# Tuning a minibinder against GrdX

The target was the bacterial protein GrdX.

Target sequence: MFELKKAILVTNNDRVYDKYKGRLSCVYTESYEDTLIKVRDYVYDRHKLLTHPQASSLKPNQTPYRSVLVYPTYEDNTKDILLIEKCMEVFNSWQNIARTPSNYKENVIEDFKTIDLSVIDNIMDRIV

Starting minibinder: GFDEIRKLVRENGMSEKYLDALLRYLDRVLNGEIIDYQENGEPYEDEEPLYRDTLKDLRAEFAFMKRVQ

Folding the sequences together gives this model.
Amino acid sequence: MFELKKAILVTNNDRVYDKYKGRLSCVYTESYEDTLIKVRDYVYDRHKLLTHPQASSLKPNQTPYRSVLVYPTYEDNTKDILLIEKCMEVFNSWQNIARTPSNYKENVIEDFKTIDLSVIDNIMDRIV
Amino acid sequence: GFDEIRKLVRENGMSEKYLDALLRYLDRVLNGEIIDYQENGEPYEDEEPLYRDTLKDLRAEFAFMKRVQ
Repeated sequence: MFELKKAILVTNNDRVYDKYKGRLSCVYTESYEDTLIKVRDYVYDRHKLLTHPQASSLKPNQTPYRSVLVYPTYEDNTKDILLIEKCMEVFNSWQNIARTPSNYKENVIEDFKTIDLSVIDNIMDRIV
Repeated sequence: GFDEIRKLVRENGMSEKYLDALLRYLDRVLNGEIIDYQENGEPYEDEEPLYRDTLKDLRAEFAFMKRVQ
């Protein structure tokens, strides 16, 4: 049975963190890259991905914010290990300018945060 | 992909705040303020008319969805 309090939401988006830190375990990171690294560490430590780390539903494509939901598992999670490792390879091939918040004006940053939060809101409504 | 966003909006009625932010993002890409990148890290080229037409069609679709919500 799915238990929301066992889920972990890893995010560098302070609006996601602030909204959800009272409902489930939330890990706040300082960057898009740190989000992926923390997610990888959880997946290496017997967690599965509930959301795709890069391509699934978190549009627009090149945002400086990423939120990922993971869940503990006793099952073989080799496919999720391969997926997060591939996502990090793809991330490393990108130019980091698009993922550095300081490269954007404040109103652009707020819109990226709103888009990321809205996608997470929709995912959370479907899971619960 | 953009197809995933279309599906999400159609199936779930995303909030007006989401649609507004998404419309502003699309406008920023179309006016060159933000560079949109492919999954391999290379930017989409400005001279690719099919890509720009796709963005314009997507923007029109989301603007319509906002008006009918």

Every structure and binding outcome described here was predicted by computation, and none was measured.

## 1. A21→M, I34→L and E39→D

In the presence of A21→M, I34→L and E39→D, predicted binding appeared enhanced, and this mutant became the current lead. On the binder's second helix, M21 lay against target D111, T114 and I115, as alanine had. In the following loop, L34 settled onto target Y104 and V108, which isoleucine had only grazed, and D39 formed a new salt bridge with target K59. The loop changes plausibly helped, but the binder also shifted, and no single mutation could take the credit.

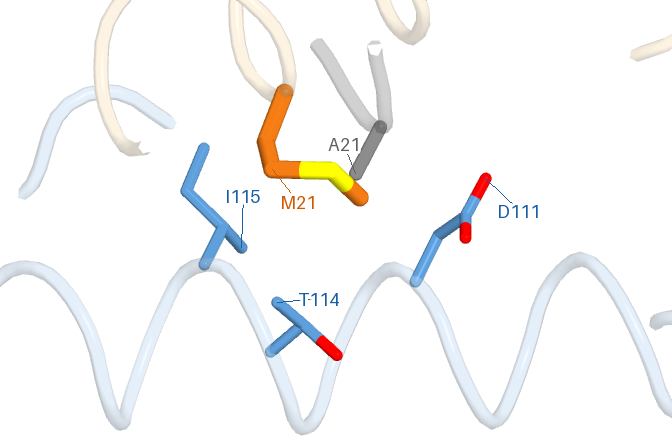
A21→M beside target D111, T114 and I115, with the old side chain gray, the new one orange and target residues blue. Here and below, any dashes link polar atoms that lie close in one sampled model; some don't hold up in repeat predictions, and the text doesn't count them.

## 2. D36→S

Following D36→S, predicted binding was greatly enhanced, and the mutation was carried forward. Binder D36 had hydrogen-bonded to target Q62, whereas serine only brushed N61 and Q62. Elsewhere, binder Y25 gained a hydrogen bond to Q62, D57 a salt bridge to target K59, and M65 a contact with target N122, although binder Y44 and E61 lost hydrogen bonds. Removing a charged group from this loop may have let the wider interface settle better.

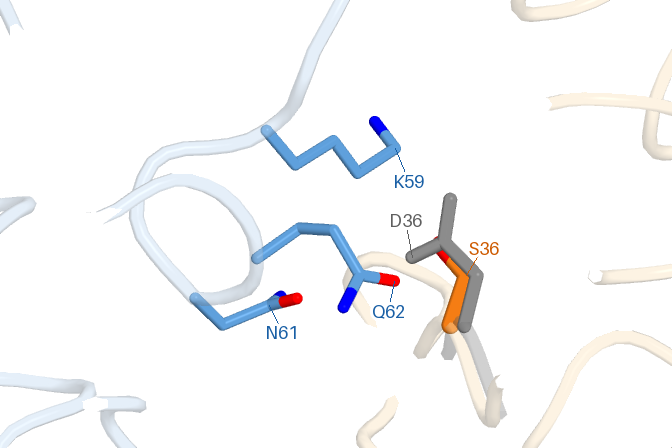
D36→S beside target K59, N61 and Q62.

## 3. M21→A, S36→F and Y37→F

The combination of M21→A, S36→F and Y37→F was predicted to be affinity-enhancing and became the current lead. The restored A21 touched target D111, T114 and I115, so methionine's bulk seemed unnecessary. In the binder's loop, F36 rested on target Q62, which serine had hardly reached, while F37 kept tyrosine's nonpolar contacts with target W94 and I97. Binder E61 also regained its hydrogen bond to the backbone of target S56. The added ring at position 36 may have helped, but it was not tested alone.

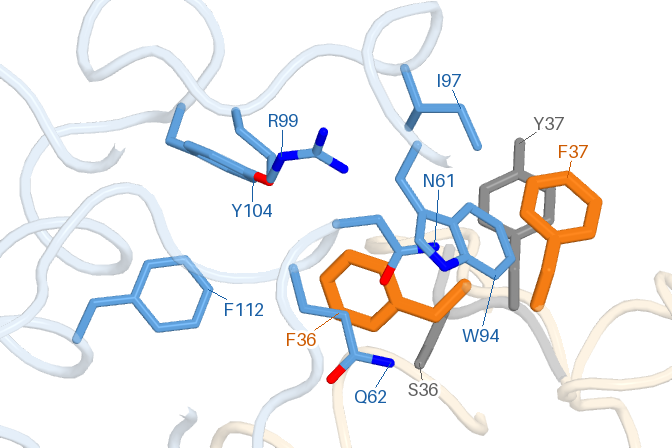
S36→F and Y37→F near target Q62, W94 and I97.

## 4. Y18→H, R24→Y and F64→E

Once Y18→H, R24→Y and F64→E were introduced, the binder was predicted to bind far more loosely than the current lead, and it could not be placed reliably. Binder Y18 had covered target I115 and S118, R24 had paired with target D111, and F64 had nestled against target L49, L50, T51, H52 and L83. Putting a charge into that largely nonpolar patch was probably costly, as was giving up the salt bridge.

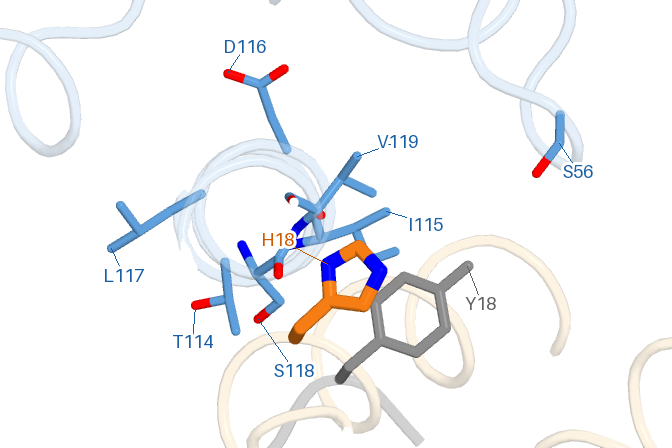
Y18→H laid onto the earlier design's pose, near target I115, S118 and V119.

## 5. L34→I, T54→Y and D57→N

In the modelled complex, the mutant with L34→I, T54→Y and D57→N bound far less favorably than the current lead. The binder moved, and its residue 34 traded target Y104 and V108 for F112. On the third helix, neutral N57 lost aspartate's contact with target S56 and its salt bridge to K59. Binder position 54 made no lasting contact before or after, and the damage could not be assigned to any one mutation.

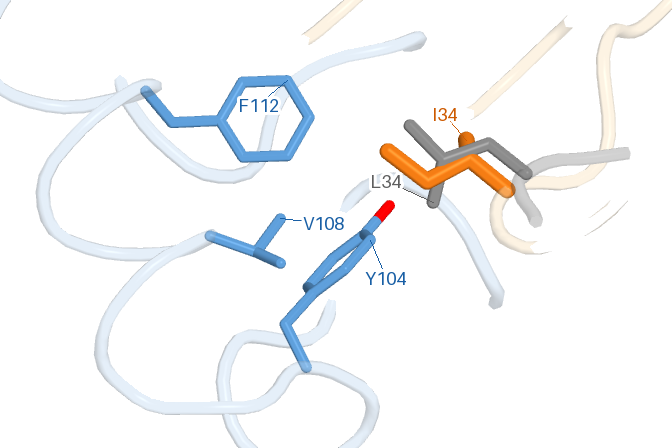
L34→I beside target Y104, V108 and F112.

## 6. F37→Y

For F37→Y, the prediction was essentially no effect on binding, so the current lead kept F37. Both rings lay against target W94 and I97. Tyrosine came with a backbone hydrogen bond to target Q62, while binder D57 lost touch with target S56. The aromatic ring seemed to do the work here, with or without a hydroxyl.

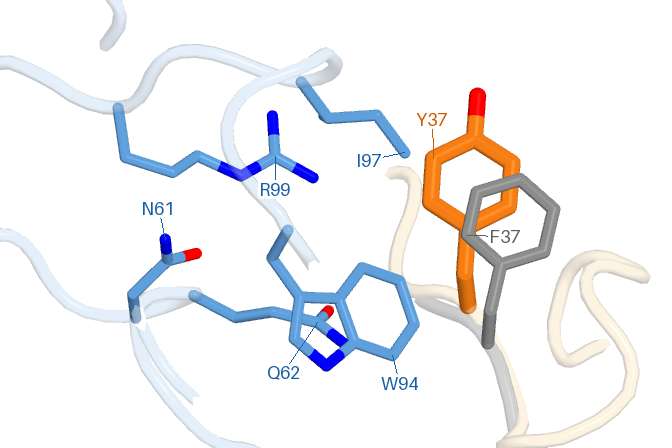
F37→Y near target Q62, W94 and I97.

## 7. F36→A, D57→Q and M65→Y

With F36→A, D57→Q and M65→Y present, predicted binding appeared about the same, and the current lead stood. Binder A36 scarcely reached target Q62, Q57 touched target K59 without a salt bridge, and Y65 kept methionine's packing against target V119, I123 and R126. New hydrogen bonds from binder N12 to target R126 and binder Y44 to target K59 may have offset the losses.

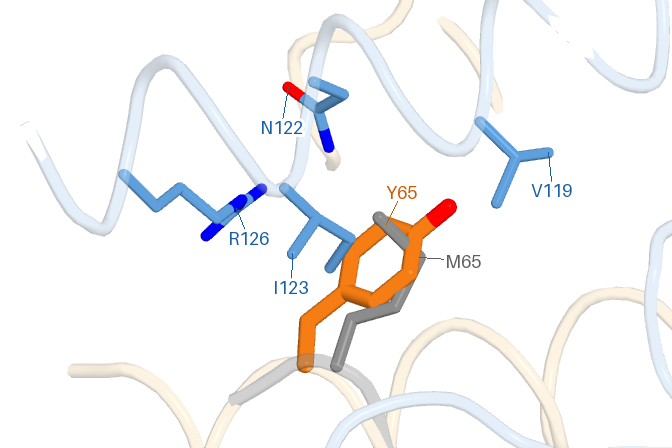
M65→Y beside target V119, N122, I123 and R126.

## 8. Y18→F, Y25→L and V68→N

After Y18→F, Y25→L and V68→N, computed binding was sharply reduced. The binder shifted, although its F18 still met target I115 and S118. Binder Y25 had touched target L58 and hydrogen-bonded to Q62, but leucine lay against D111, F112 and I115 instead. Near the binder's end, N68 gave up valine's contacts with target L50, I123 and I127, a greasy surface that probably offered little to a polar amide.

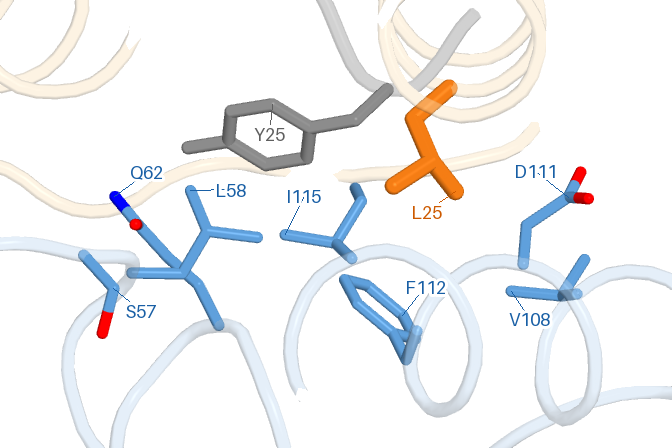
Y25→L among target L58, Q62, D111, F112 and I115.

## 9. Y18→F, F36→Y and F37→Y

The mutant carrying Y18→F, F36→Y and F37→Y was predicted to be strongly affinity-lowering. Binder F18 kept its neighbors, but Y36 only skimmed target Q62, and Y37 exchanged target W94 for N61. As the binder moved, its G13 and M14 lost contacts too. Since F37→Y alone had been neutral, suspicion fell on the other mutations or on the combination.

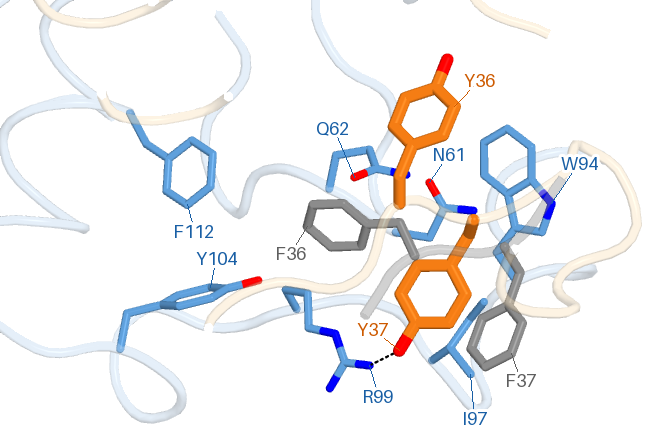
F36→Y and F37→Y near target N61, Q62, W94 and I97.

## 10. F64→A

With F64→A in place, the binder was expected to hold the target far more loosely. The ring on its third helix had reached target L49, L50, T51, H52 and L83, whereas alanine made no persistent contact. The binder repositioned, and even its F37 lost target W94. This lone mutation suggested that F64 anchored the wider interface.

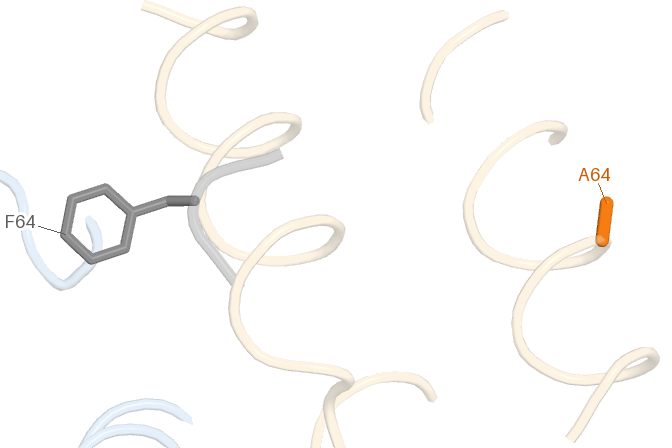
F64→A with the old binder laid onto the new pose and no target residue close enough to be drawn.

## 11. M14→N

In the computed complex, the M14→N mutant bound much less favorably than the current lead, with no trustworthy arrangement. From the binder's first loop, methionine had lain across target S118, V119 and N122. Asparagine, shorter and more polar, probably could not replace that flexible, nonpolar cover.

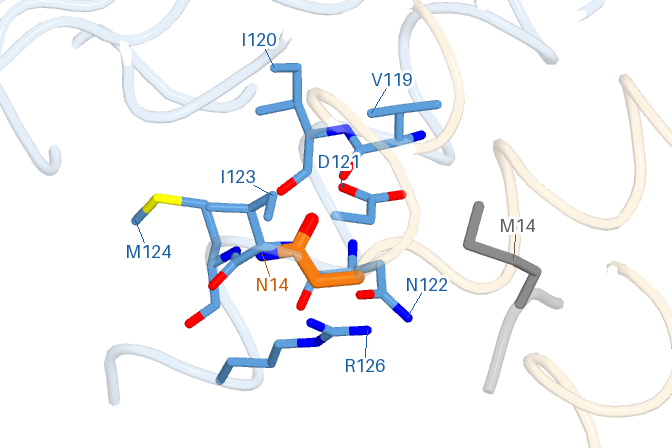
M14→N laid onto the earlier design's pose, near target V119, N122 and I123.

## 12. R28→W, L34→K and E61→L

For R28→W, L34→K and E61→L, the binding prediction was highly unfavorable, and the binder's position was uncertain. Tryptophan could not reproduce R28's salt bridge to target D111, nor leucine the hydrogen bonds from E61's side chain to target S56. Lysine brought a charge to where L34 had met target Y104 and V108. Any of these mismatches could have contributed.

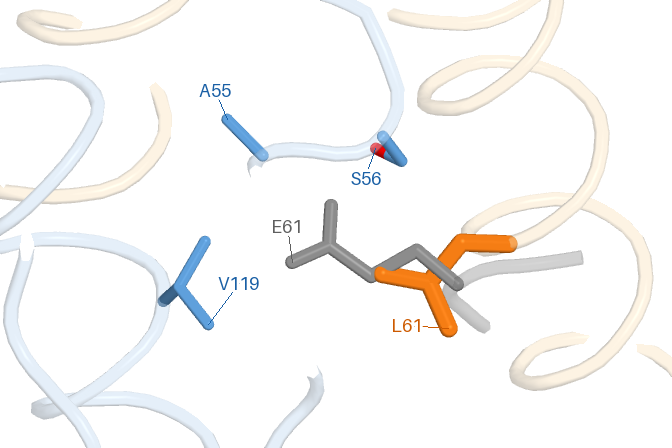
E61→L laid onto the earlier design's pose, near target A55, S56 and V119.

## 13. G13→A, R28→L and D57→N

In the presence of G13→A, R28→L and D57→N, predicted binding appeared greatly diminished, and no dependable complex emerged. The binder lost the charges that had paired R28 with target D111 and D57 with target K59. Its G13 had made a backbone hydrogen bond to target N122, perhaps using a loop shape that alanine adopts less readily.

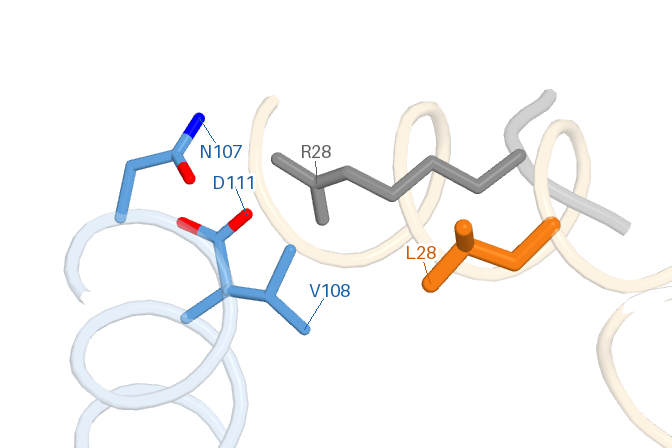
R28→L beside target N107, V108 and D111.

## 14. Y25→F, F36→A and D57→S

Following Y25→F, F36→A and D57→S, modelled binding was much reduced, and the binder shifted. Its F25 touched target Q62 and F112 but lacked the hydroxyl to hydrogen-bond with Q62. Binder A36 hardly met Q62, and serine at binder position 57 lost target S56 and K59. F36→A had been tolerated in mutant 7, which made the other changes likelier causes.

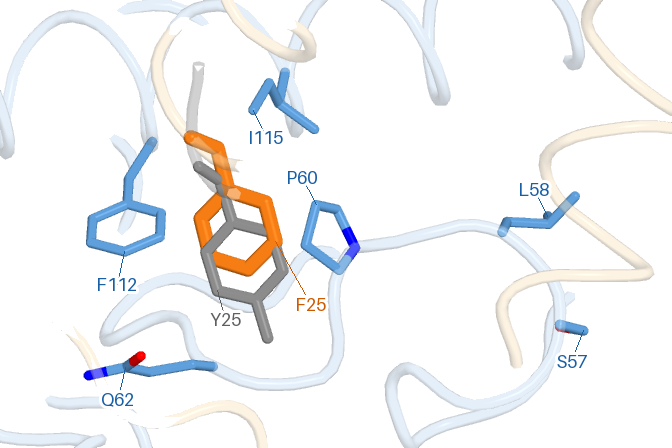
Y25→F near target L58, Q62 and F112.

## 15. L34→Y, F36→H and F64→W

Together, L34→Y, F36→H and F64→W were predicted to lower affinity severely, leaving the binding geometry unresolved. Larger side chains may have crowded target Y104 and V108 at binder position 34, or the target patch around L50 and L83 at position 64. Histidine also put a more polar ring where F36 had met target Q62.

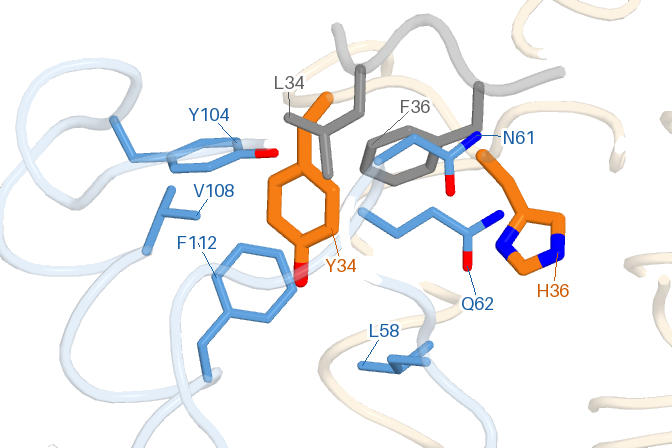
L34→Y and F36→H near target Q62, Y104 and V108.

## 16. F64→I

Once F64→I was made, the binder was predicted to bind much more weakly and had no convincing placement. Isoleucine is nonpolar, so greasiness alone apparently did not satisfy target L49 through H52 and L83. Alongside the alanine result, this pointed to a need for phenylalanine's reach and flat shape.

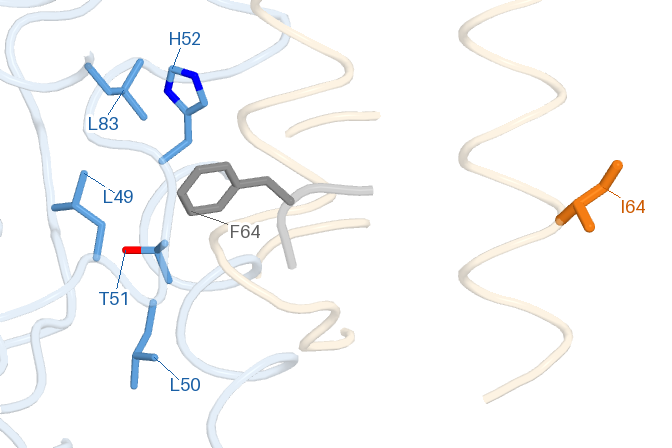
F64→I laid onto the earlier design's pose, beside target L49, L50, T51, H52 and L83.

## 17. A21→R, R28→M and L58→N

When modelled with the target, the mutant bearing A21→R, R28→M and L58→N bound far less favorably than the current lead, and its contacts could not be trusted. Binder position 21 had accepted methionine earlier, so arginine's charge or extra length near target I115 may have mattered more than bulk as such. The mutant also removed R28, the salt-bridge partner of target D111, and binder L58, which had leaned on target S57.

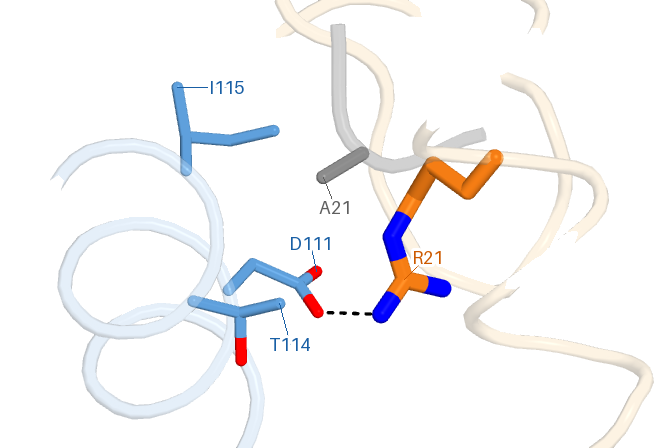
A21→R beside target D111, T114 and I115.

## 18. D39→Q, L58→N and E61→F

For D39→Q, L58→N and E61→F, the computed effect on binding was strongly unfavorable, with no well-defined complex. Binder D39 had paired with target K59, L58 had touched target S57, and E61 had hydrogen-bonded to target S56. All of these partners lie in one target loop, so the mutations probably undermined a shared grip.

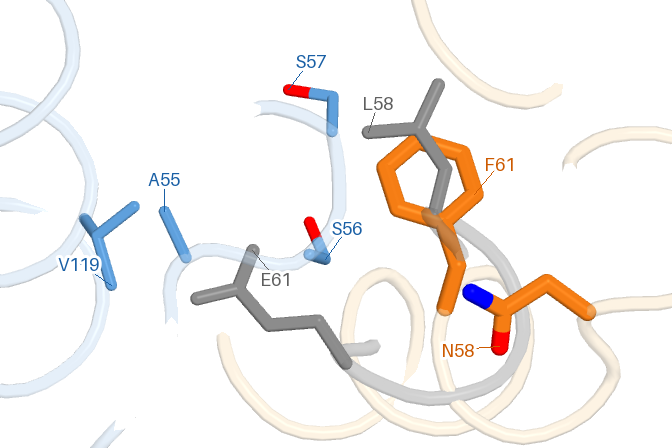
E61→F and L58→N laid onto the earlier design's pose, near target A55, S56 and S57.

## 19. S15→T

With S15→T, predicted binding appeared greatly diminished, and the model could not settle on a placement. Binder S15 had only grazed target S118, so the contacts did not explain the result. Threonine's branched side chain might have disturbed the loop carrying binder G13 and M14.

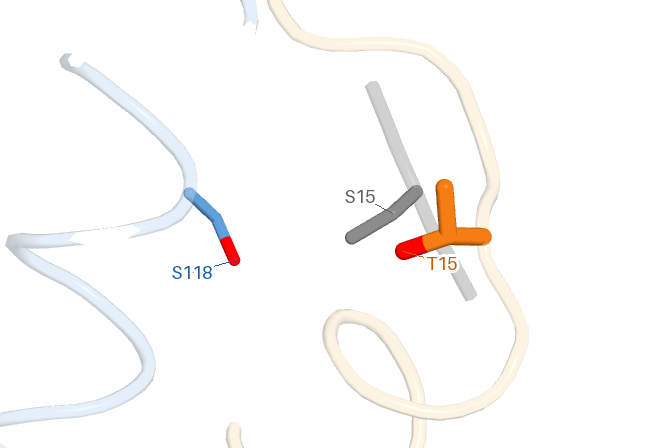
S15→T beside target S118.

## What GrdX wants from a binder

The best design was mutant 3, predicted to bind far better than the start and with a confidently modelled interface. Its net mutations were I34→L, D36→F, Y37→F and E39→D.

Final sequence: GFDEIRKLVRENGMSEKYLDALLRYLDRVLNGELIFFQDNGEPYEDEEPLYRDTLKDLRAEFAFMKRVQ

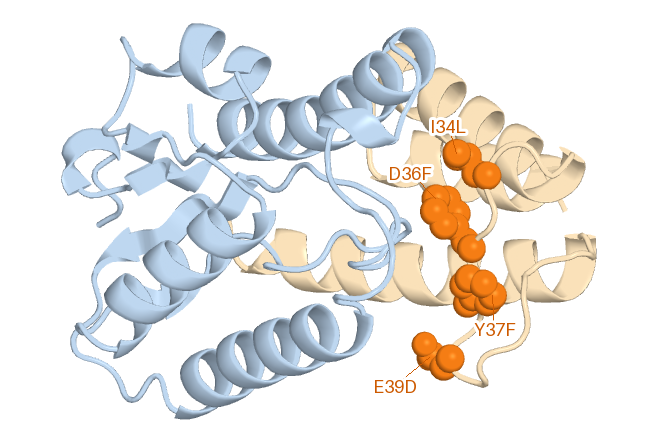
The final complex, with the target pale blue, the binder pale orange and side chains that differ from the start as orange spheres.

The predictions favored well-fitted nonpolar side chains, most clearly binder F64 against target L49 through H52 and L83, and binder M14 across target S118, V119 and N122. Binder position 37 accepted phenylalanine or tyrosine against target W94 and I97. Combined mutations gave less direct support for binder L34 on target Y104 and V108, binder V68 on target L50, I123 and I127, and binder Y18 on target I115 and S118.

Around these, the favored design matched the target's polar groups. Binder R24 and R28 faced target D111, binder D39 and D57 faced target K59, and binder E61 and Y25 hydrogen-bonded to target S56 and Q62, respectively. Neutral residues were preferred to aspartate at binder position 36, and one combination tolerated A36, Q57 and Y65.

The predictions argued against replacing F64, making M14 short and polar, or adding even a methyl group at S15. They also disfavored every combination that removed binder Y18, Y25, R28 or E61.